A Two-Helix Minibinder on a MarR-Family Transcriptional Regulator

The chemical problem here was a surface of mixed character. The target, a MarR-family transcriptional regulator from Halomonadaceae, offered greasy and aromatic patches set close to several arginines, with proline-rich loops at one edge. A binder had to bury nonpolar side chains on the patches while answering the positive charge beside them.

Target sequence: MPRQFVTPPEEPEGHTFSDDESPRVAYLVGRLDRALRKHIGDAVRPLGLTMQQYTALSVLAKRSPLSNAQLADKSLVSPQAANEMVKLMEQKGLVERCPDPNHGRIIQIRMTDEGQRVLGECDKEVMALEHCMMESMTSQQRVTFQRHIKEALKALGAGLVETD
Starting binder sequence: SELERLQRIWDRVEERYNRNYEEMWDRLDAIAERLEAQGYSEGQVLYYLSPVYLAMLPEFLRKSAKDAEEILAE

Computed backbone of the complex, before any changes:
């Protein structure tokens, strides 16, 4: 008889999935996120970026220019954190602030040539990490994996704007 | 210099966030280890820990946001 834990069933073998029980994924997503944060952070730090700065530059490479609020939303950071991050990146020469020509009071953020160069170096390292992570998958399985993640993000209101 | 000052402040924010994040995961890892020691399968551990993780995540985020505000206000 297994030792009991406060919440789980009395014995380990007594807990089985039913036909209508969905696989639980939240903990696994959390563990994958933890692992990715560590490895990406370690990969980009020697190149002069934090994980959050790398994410922000990646967003700007796909959608530029952006306001601070748009950048915060797409980078999954608070507006206050985004503002401080943009100030630091601007002082490093990676981004610049410019007025929106159509909305004179709105400040837009865009990546500089130096920002693009640094991002390219980081992307090389991150792509190598992603290749390692998916090494056991076929090309079709990798496409399917990405699609399911995008669908889940969209269902939670966290989807990316797609371009074909 | 001003760049060096901003970098040190931001480094402190990131370090505090990472510390809080790892503390949450240390607690989750400890729970997972106890369940495994009691003989629970991987599927049973995932079943139990998914809602536990979801309950702990808002606490981590709130604490990290508060810590960041305090550091940036200095």
């Amino acid at each position: 008889m297994p030792r009991q834990f406060v919440t789980p069933p009395e014995e380990p073998e007594g807990h089985t999935f039913s036909d209508d029980e969905s696989p639980r994924v939240a903990y696994l997503v959390g563990r994958l996120d933890r692992a990715l944060r560590k490895h990406i952070g370690d990969a980009v730090r020697p190149l002069g970026l934090t994980m959050q700065q790398y994410t922000a530059l990646s967003v700007l490479a796909k959608r530029s220019p952006l306001s601070n609020a748009q950048l915060a939303d797409k980078s999954l950071v608070s507006p206050q954190a985004a503002n401080e991050m943009v100030k630091l990146m601007e002082q490093k020469g990676l981004v610049e602030r410019c007025p929106d020509p159509n909305h004179g009071r709105i400040i837009q953020i865009r990546m500089t040539d130096e920002g693009q160069r640094v991002l390219g170096e980081c992307d090389k390292e991150v792509m190598a990490l992603e290749h390692c992570m998916m090494e056991s998958m076929t090309s079709q399985q990798r496409v399917t994996f990405q699609r399911h993640i995008k669908e889940a993000l969209k269902a939670l209101g966290a989807g990316l704007v797609e371009t074909d | 210099s001003e760049l060096e000052r901003l970098q040190r402040i931001w480094d402190r924010v990131e370090e505090r966030y990472n510390r809080n994040y790892e503390e949450m995961w240390d607690r989750l890892d400890a729970i997972a280890e106890r369940l495994e020691a009691q003989g629970y399968s991987e599927g049973q551990v995932l079943y139990y820990l998914s809602p536990v993780y979801l309950a702990m995540l808002p606490e981590f985020l709130r604490k990290s946001a508060k810590d960041a505000e305090e550091i940036l206000a200095e």

The starting binder, a 74-residue minibinder, laid two helices on this site. From helix 1, W10 covered A81, E84, M85 and L88 of the target, W25 lay against Y27, G30, R31 and R34, and E22 formed a salt bridge with R34. From helix 2, Y47 nestled among H15, F17, E21 and R24, and Y53 sat against A26, Y27 and G30. This design was the first baseline. Everything below, structures and binding outcomes alike, was computed; nothing was measured at the bench.

The first mutant carried Q44->I, near the start of the binder's helix 2. Q44 had hydrogen-bonded through its side chain to the backbone of target P12. The Q44->I mutation was predicted to spare affinity for the target, and the baseline stayed as it was. I44 gave up that hydrogen bond and lay against E11 and F17 instead. A plausible reading is that the new nonpolar contact made up for the lost polar one.

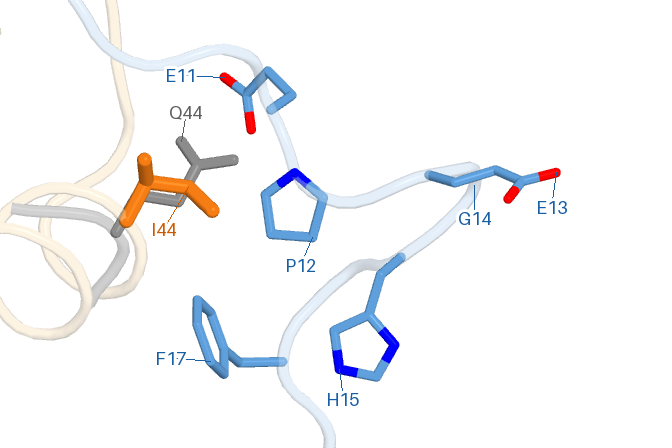
Binder Q44->I, with the old side chain in gray, the new one in orange and target residues including E11, P12 and F17 in blue. Only one of the repeated predictions is pictured each time, with dashes for its possible hydrogen bonds; the text goes by what most predictions agree on, which may be fewer bonds.

The next mutant combined two substitutions, L3->Q at the start of helix 1 and Y48->L in helix 2. L3 had made only slight contact with target L88, Q91 and K92, while Y48 had rested on P8. Carrying L3->Q and Y48->L, the modelled complex appeared about as stable as the baseline, which was kept. Q3 now lay against Q91, and L48 had no lasting contact with the target. The polar pairing at Q91 may have offset the lost tyrosine contact, but the two effects could not be separated.

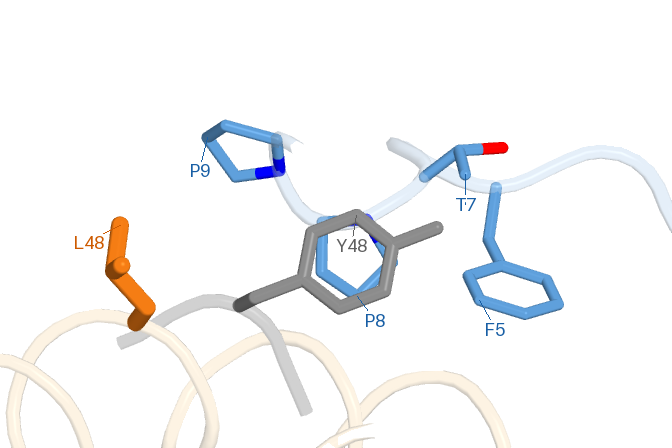
Binder Y48->L, shown with target residues F5, T7, P8 and P9.

Another pair followed: Y17->F in helix 1 and A65->F in helix 2. Y17 had only grazed R37 of the target, and A65 had no lasting contact with it. With Y17->F and A65->F, binding was predicted to come out stronger than for the baseline, and this mutant became the new baseline. F65 now covered L76, V77 and S78, while F17 lightly met R37, Q52 and L76. The likely gain was nonpolar surface buried by F65, although the pair was never split, so neither substitution can be credited alone.

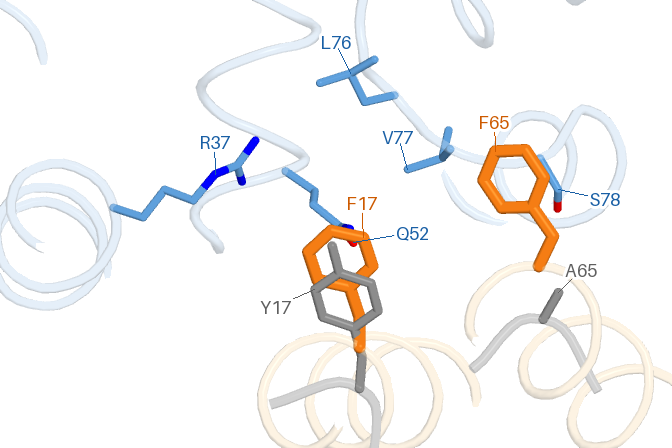
Binder A65->F and Y17->F, shown with target residues R37, Q52, L76, V77 and S78.

The next substitution was G43->L, near the start of helix 2, where G43 had come only marginally close to target D19. The G43->L mutation was predicted to compromise affinity for the target, and the baseline was retained. L43 found no lasting partner on the target, and F65 lost its contact with S78. Adding a bulky nonpolar side chain near a charged aspartate probably brought little in return.

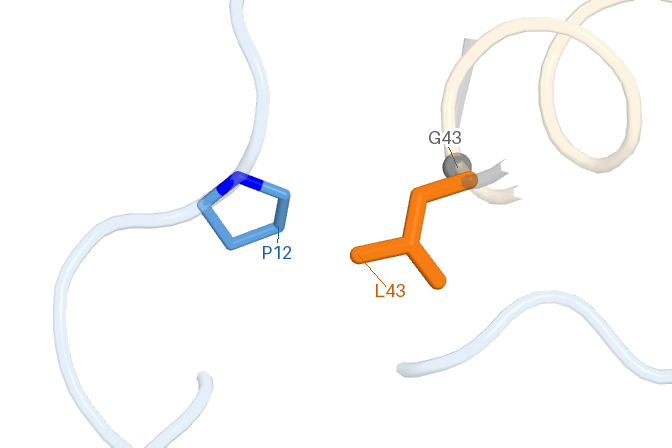
Binder G43->L near target P12, with the old binder laid onto the new pose.

Two leucines then changed together: L6->V in helix 1 and L72->F near the end of helix 2. L6 had lain against target K87 and L88, and L72 against Q80 and E84. Carrying L6->V and L72->F, the complex appeared far less stable than the baseline in the prediction, so the baseline stood. The model gave no trustworthy placement for either new side chain, which left no contacts to interpret. Valine's shorter reach may have cost contact at position 6, but the pair does not show which change did the harm.

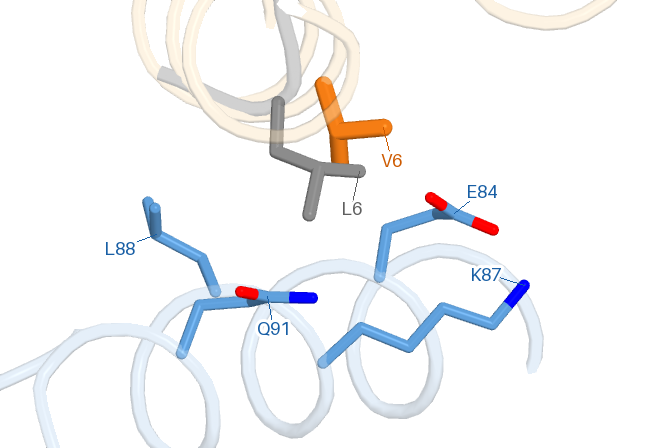
Binder L6->V, laid onto the earlier design's pose, with target residues E84, K87, L88 and Q91.

At position 14 in helix 1 the substitution was E14->D. In the baseline, E14 formed a salt bridge with target R45 and lay against T50. With E14->D, predicted binding came out far stronger than for the baseline, and the mutant replaced it. D14 kept both contacts. The two residues carry the same charge and differ by a single methylene group, so the listed contacts do not explain so large a gain.

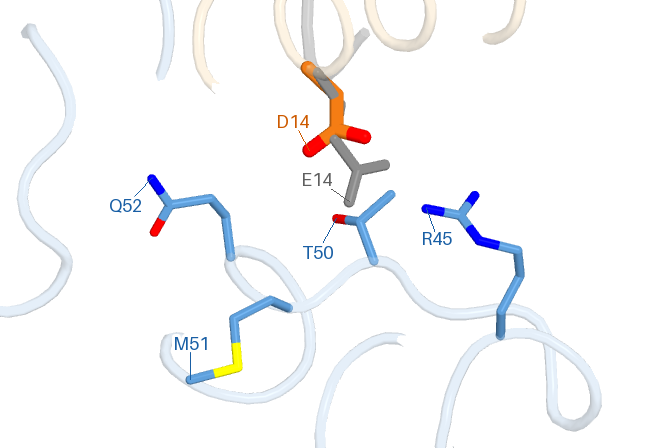
Binder E14->D, shown with target residues R45, T50, M51 and Q52.

The following mutant paired L28->Q, in helix 1, with Y40->F, in the loop between the helices. L28 had lain against target Y27, and Y40 against F17. Together, L28->Q and Y40->F were predicted to compromise affinity for the target severely, and the baseline was unchanged. Neither new side chain could be placed reliably. Glutamine is a poorer match than leucine for an aromatic neighbor such as Y27, which may have contributed, but the share of each substitution remained unknown.

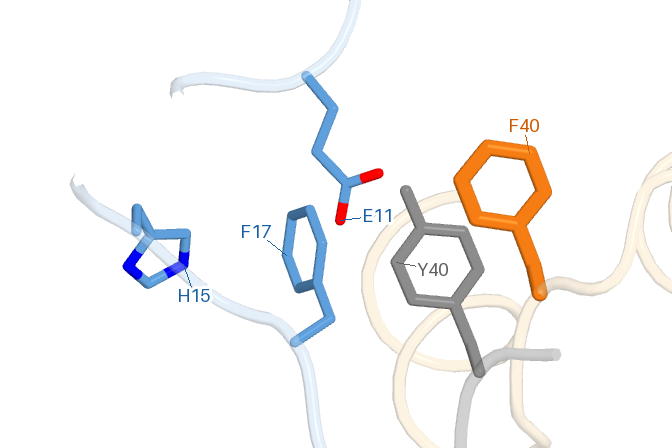
Binder Y40->F, shown with target residues E11, H15 and F17.

Position 17 came up again, now as F17->L. In the baseline, F17 made light contact with target R37, Q52 and L76. Carrying F17->L, the modelled complex appeared far less stable than the baseline, which was kept. The new leucine had no dependable position in the model. Loss of the aromatic ring is the likeliest cause, since the tyrosine and phenylalanine seen here earlier both had one.

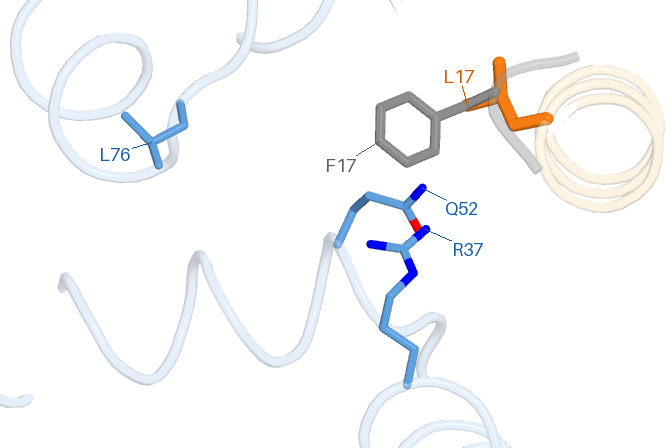
Binder F17->L, shown with target residues R37, Q52 and L76.

Next came I31->Q, late in helix 1, at a residue with no lasting contact with the target. With I31->Q, binding was predicted to come out far weaker than for the baseline, and the baseline remained. Q31 made no lasting contact either, though S50 elsewhere in the binder lost its packing against target R24. A polar side chain may have disturbed the binder's own nonpolar interior, but the contacts alone do not establish this.

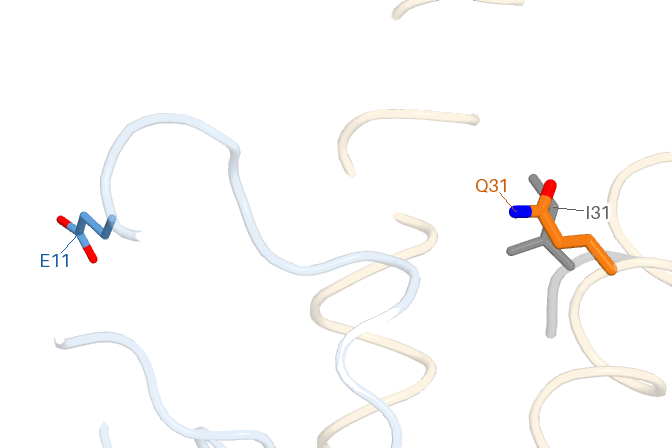
Binder I31->Q, shown with target residue E11.

In helix 2, the substitution L49->M changed a residue that had lain against target Y27. The L49->M mutation was predicted to boost affinity for the target, and this mutant became the baseline. M49 kept the same partner, Y27. Both side chains are nonpolar and similar in size, and the contacts offer no clear account of the gain.

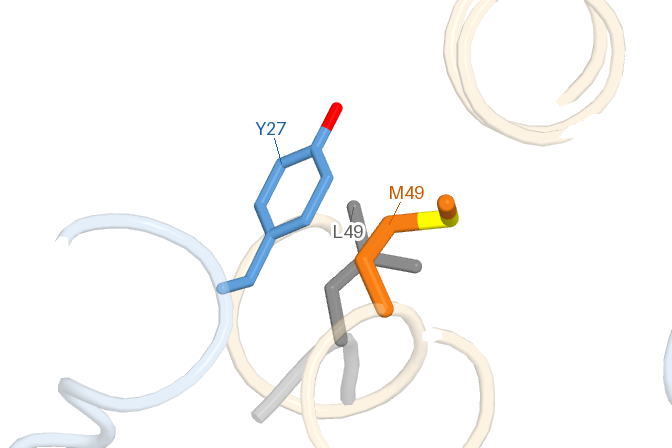
Binder L49->M, shown with target residue Y27.

Two more helix 2 residues changed together: L46->S and Y53->F. L46 had covered target Y27 and L28, and Y53 had lain against A26, Y27 and G30. Carrying L46->S and Y53->F, the complex was predicted to be about as stable as the baseline, which stayed in place. S46 made a side-chain hydrogen bond to the backbone of R24, while F53 held all three of the old contacts. The new hydrogen bond may have balanced the nonpolar contact lost at position 46.

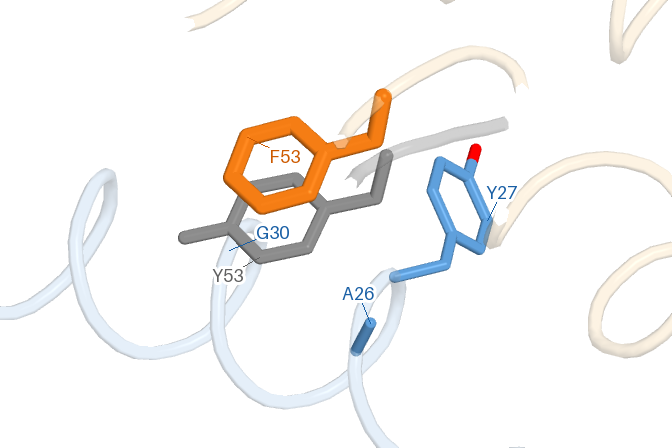
Binder Y53->F, shown with target residues A26, Y27 and G30.

The substitution E22->N, in helix 1, changed the residue that had formed a salt bridge with target R34. With E22->N, binding was predicted to come out weaker than for the baseline, so the baseline was kept. N22 had no lasting contact with the target, and Y48 lost its packing against P12. The simplest inference is that neutral asparagine could not replace the charge pairing with arginine.

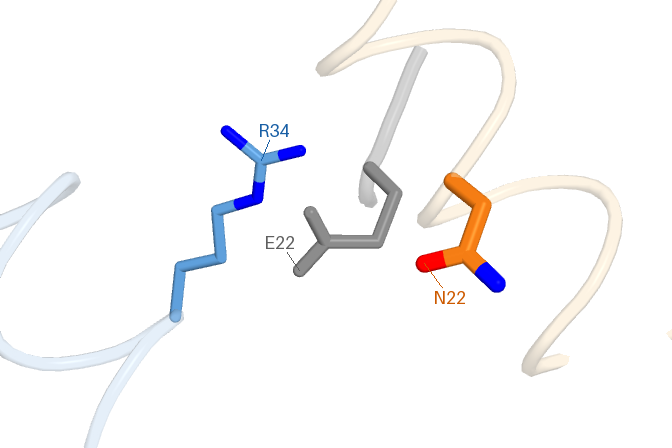
Binder E22->N, shown with target residue R34.

E59->I followed, in helix 2, where E59 had skimmed target Q4 and V6. The E59->I mutation was predicted to compromise affinity for the target by a wide margin, and the baseline held. I59 settled on no target residue, even as Y40 gained contact with F17. The slight contact lost seems too small to explain the size of the drop.

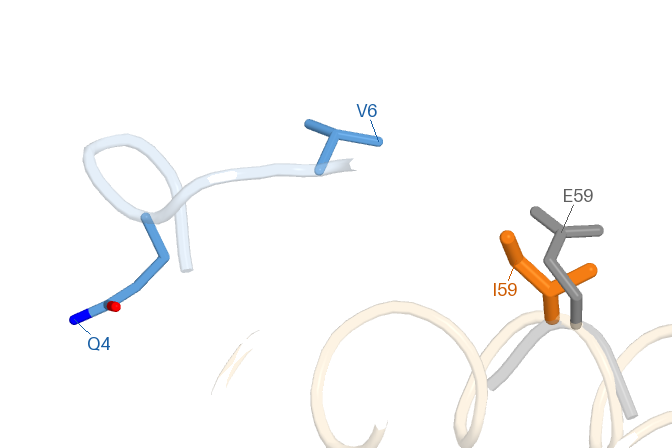
Binder E59->I, shown with target residues Q4 and V6.

At S50->V, also in helix 2, the serine had lain against target R24 and hydrogen-bonded through its side chain to the backbone of Y27. Carrying S50->V, the modelled complex appeared far less stable than the baseline, which remained. V50 touched R24 and A26 but lost the hydrogen bond. Elsewhere, Y48 gained P9 and P51 gained F5, while L54 lost A26. Valine's side chain cannot hydrogen-bond, and that is the likely cost.

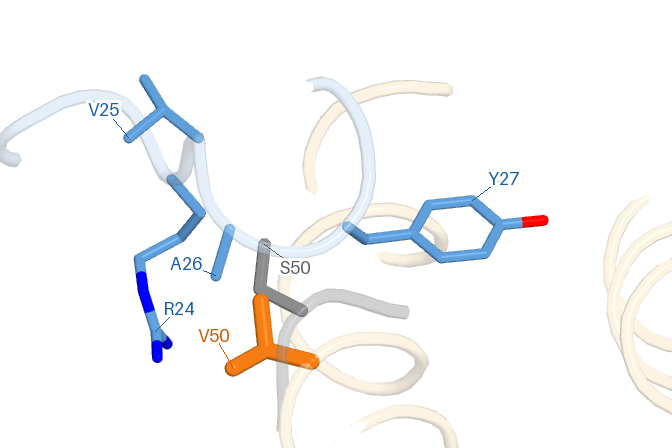
Binder S50->V, shown with target residues R24, V25, A26 and Y27.

The substitution W10->L, in helix 1, changed a residue that in the baseline hydrogen-bonded to target T50 and covered Q52, Q53, A81, M85 and L88. With W10->L, binding was predicted to come out weaker than for the baseline, and the baseline was not replaced. L10 reached only E84, M85 and L88. L3 gained L88, while L6 lost Q91. Leucine is smaller and cannot hydrogen-bond through its side chain, which fits the narrower footprint.

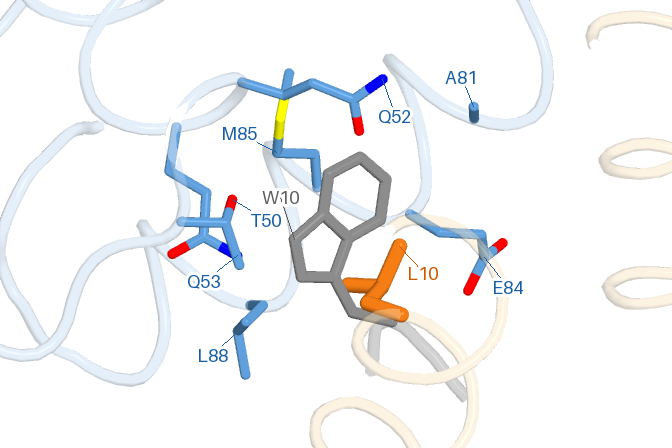
Binder W10->L, shown with target residues including T50, Q52, Q53, A81, M85 and L88.

The last mutant carried E69->D, toward the end of helix 2, where E69 had brushed against target Q80. The E69->D mutation was predicted to compromise affinity for the target, and the baseline stood. D69 hydrogen-bonded to S78, and S41 gained a hydrogen bond to D19. Two added polar contacts did not bring a predicted gain, and the contacts do not say why.

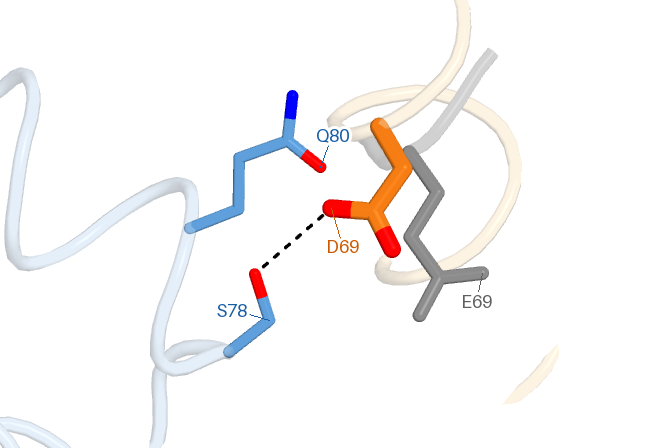
Binder E69->D, shown with target residues S78 and Q80.

The overall best design was therefore the baseline that carried Y17->F, A65->F, E14->D and L49->M. Its binding was predicted to be far stronger than that of the starting design.

Final binder sequence: SELERLQRIWDRVDERFNRNYEEMWDRLDAIAERLEAQGYSEGQVLYYMSPVYLAMLPEFLRKSFKDAEEILAE

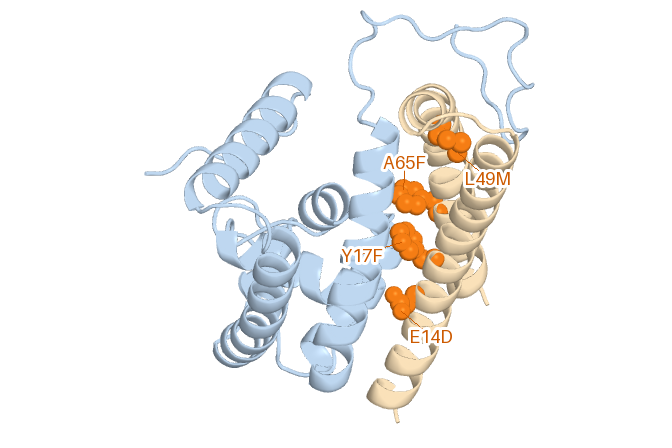
The whole final complex, with the target in pale blue, the binder in pale orange and the side chains that differ from the start as orange spheres.

Taken together, the predictions favored a binder that matched each part of this surface in kind. Position 10 wanted a broad aromatic side chain that could also hydrogen-bond, as tryptophan did across T50, Q52, Q53, A81, M85 and L88. Position 22 wanted a negative charge for R34. Position 50 favored serine, whose side chain reached the backbone of Y27, over valine. Position 17 favored an aromatic ring over leucine, and phenylalanine at 65 suited the L76 to S78 stretch, though its gain came together with Y17->F. Aspartate at 14 and methionine at 49 were favored for reasons the contacts left open.

Other positions were more forgiving. Position 44 accepted glutamine or isoleucine, and the paired changes at 3 and 48, and at 46 and 53, cost little in the predictions. The predictions advised against leucine at 43, glutamine at 31, isoleucine at 59 and aspartate at 69. They also counted against the pairs L6->V with L72->F and L28->Q with Y40->F, without showing which member of each was at fault. Y21, W25, D29 and Y47 made prominent modelled contacts but were never varied, so their importance remained an inference from the structure.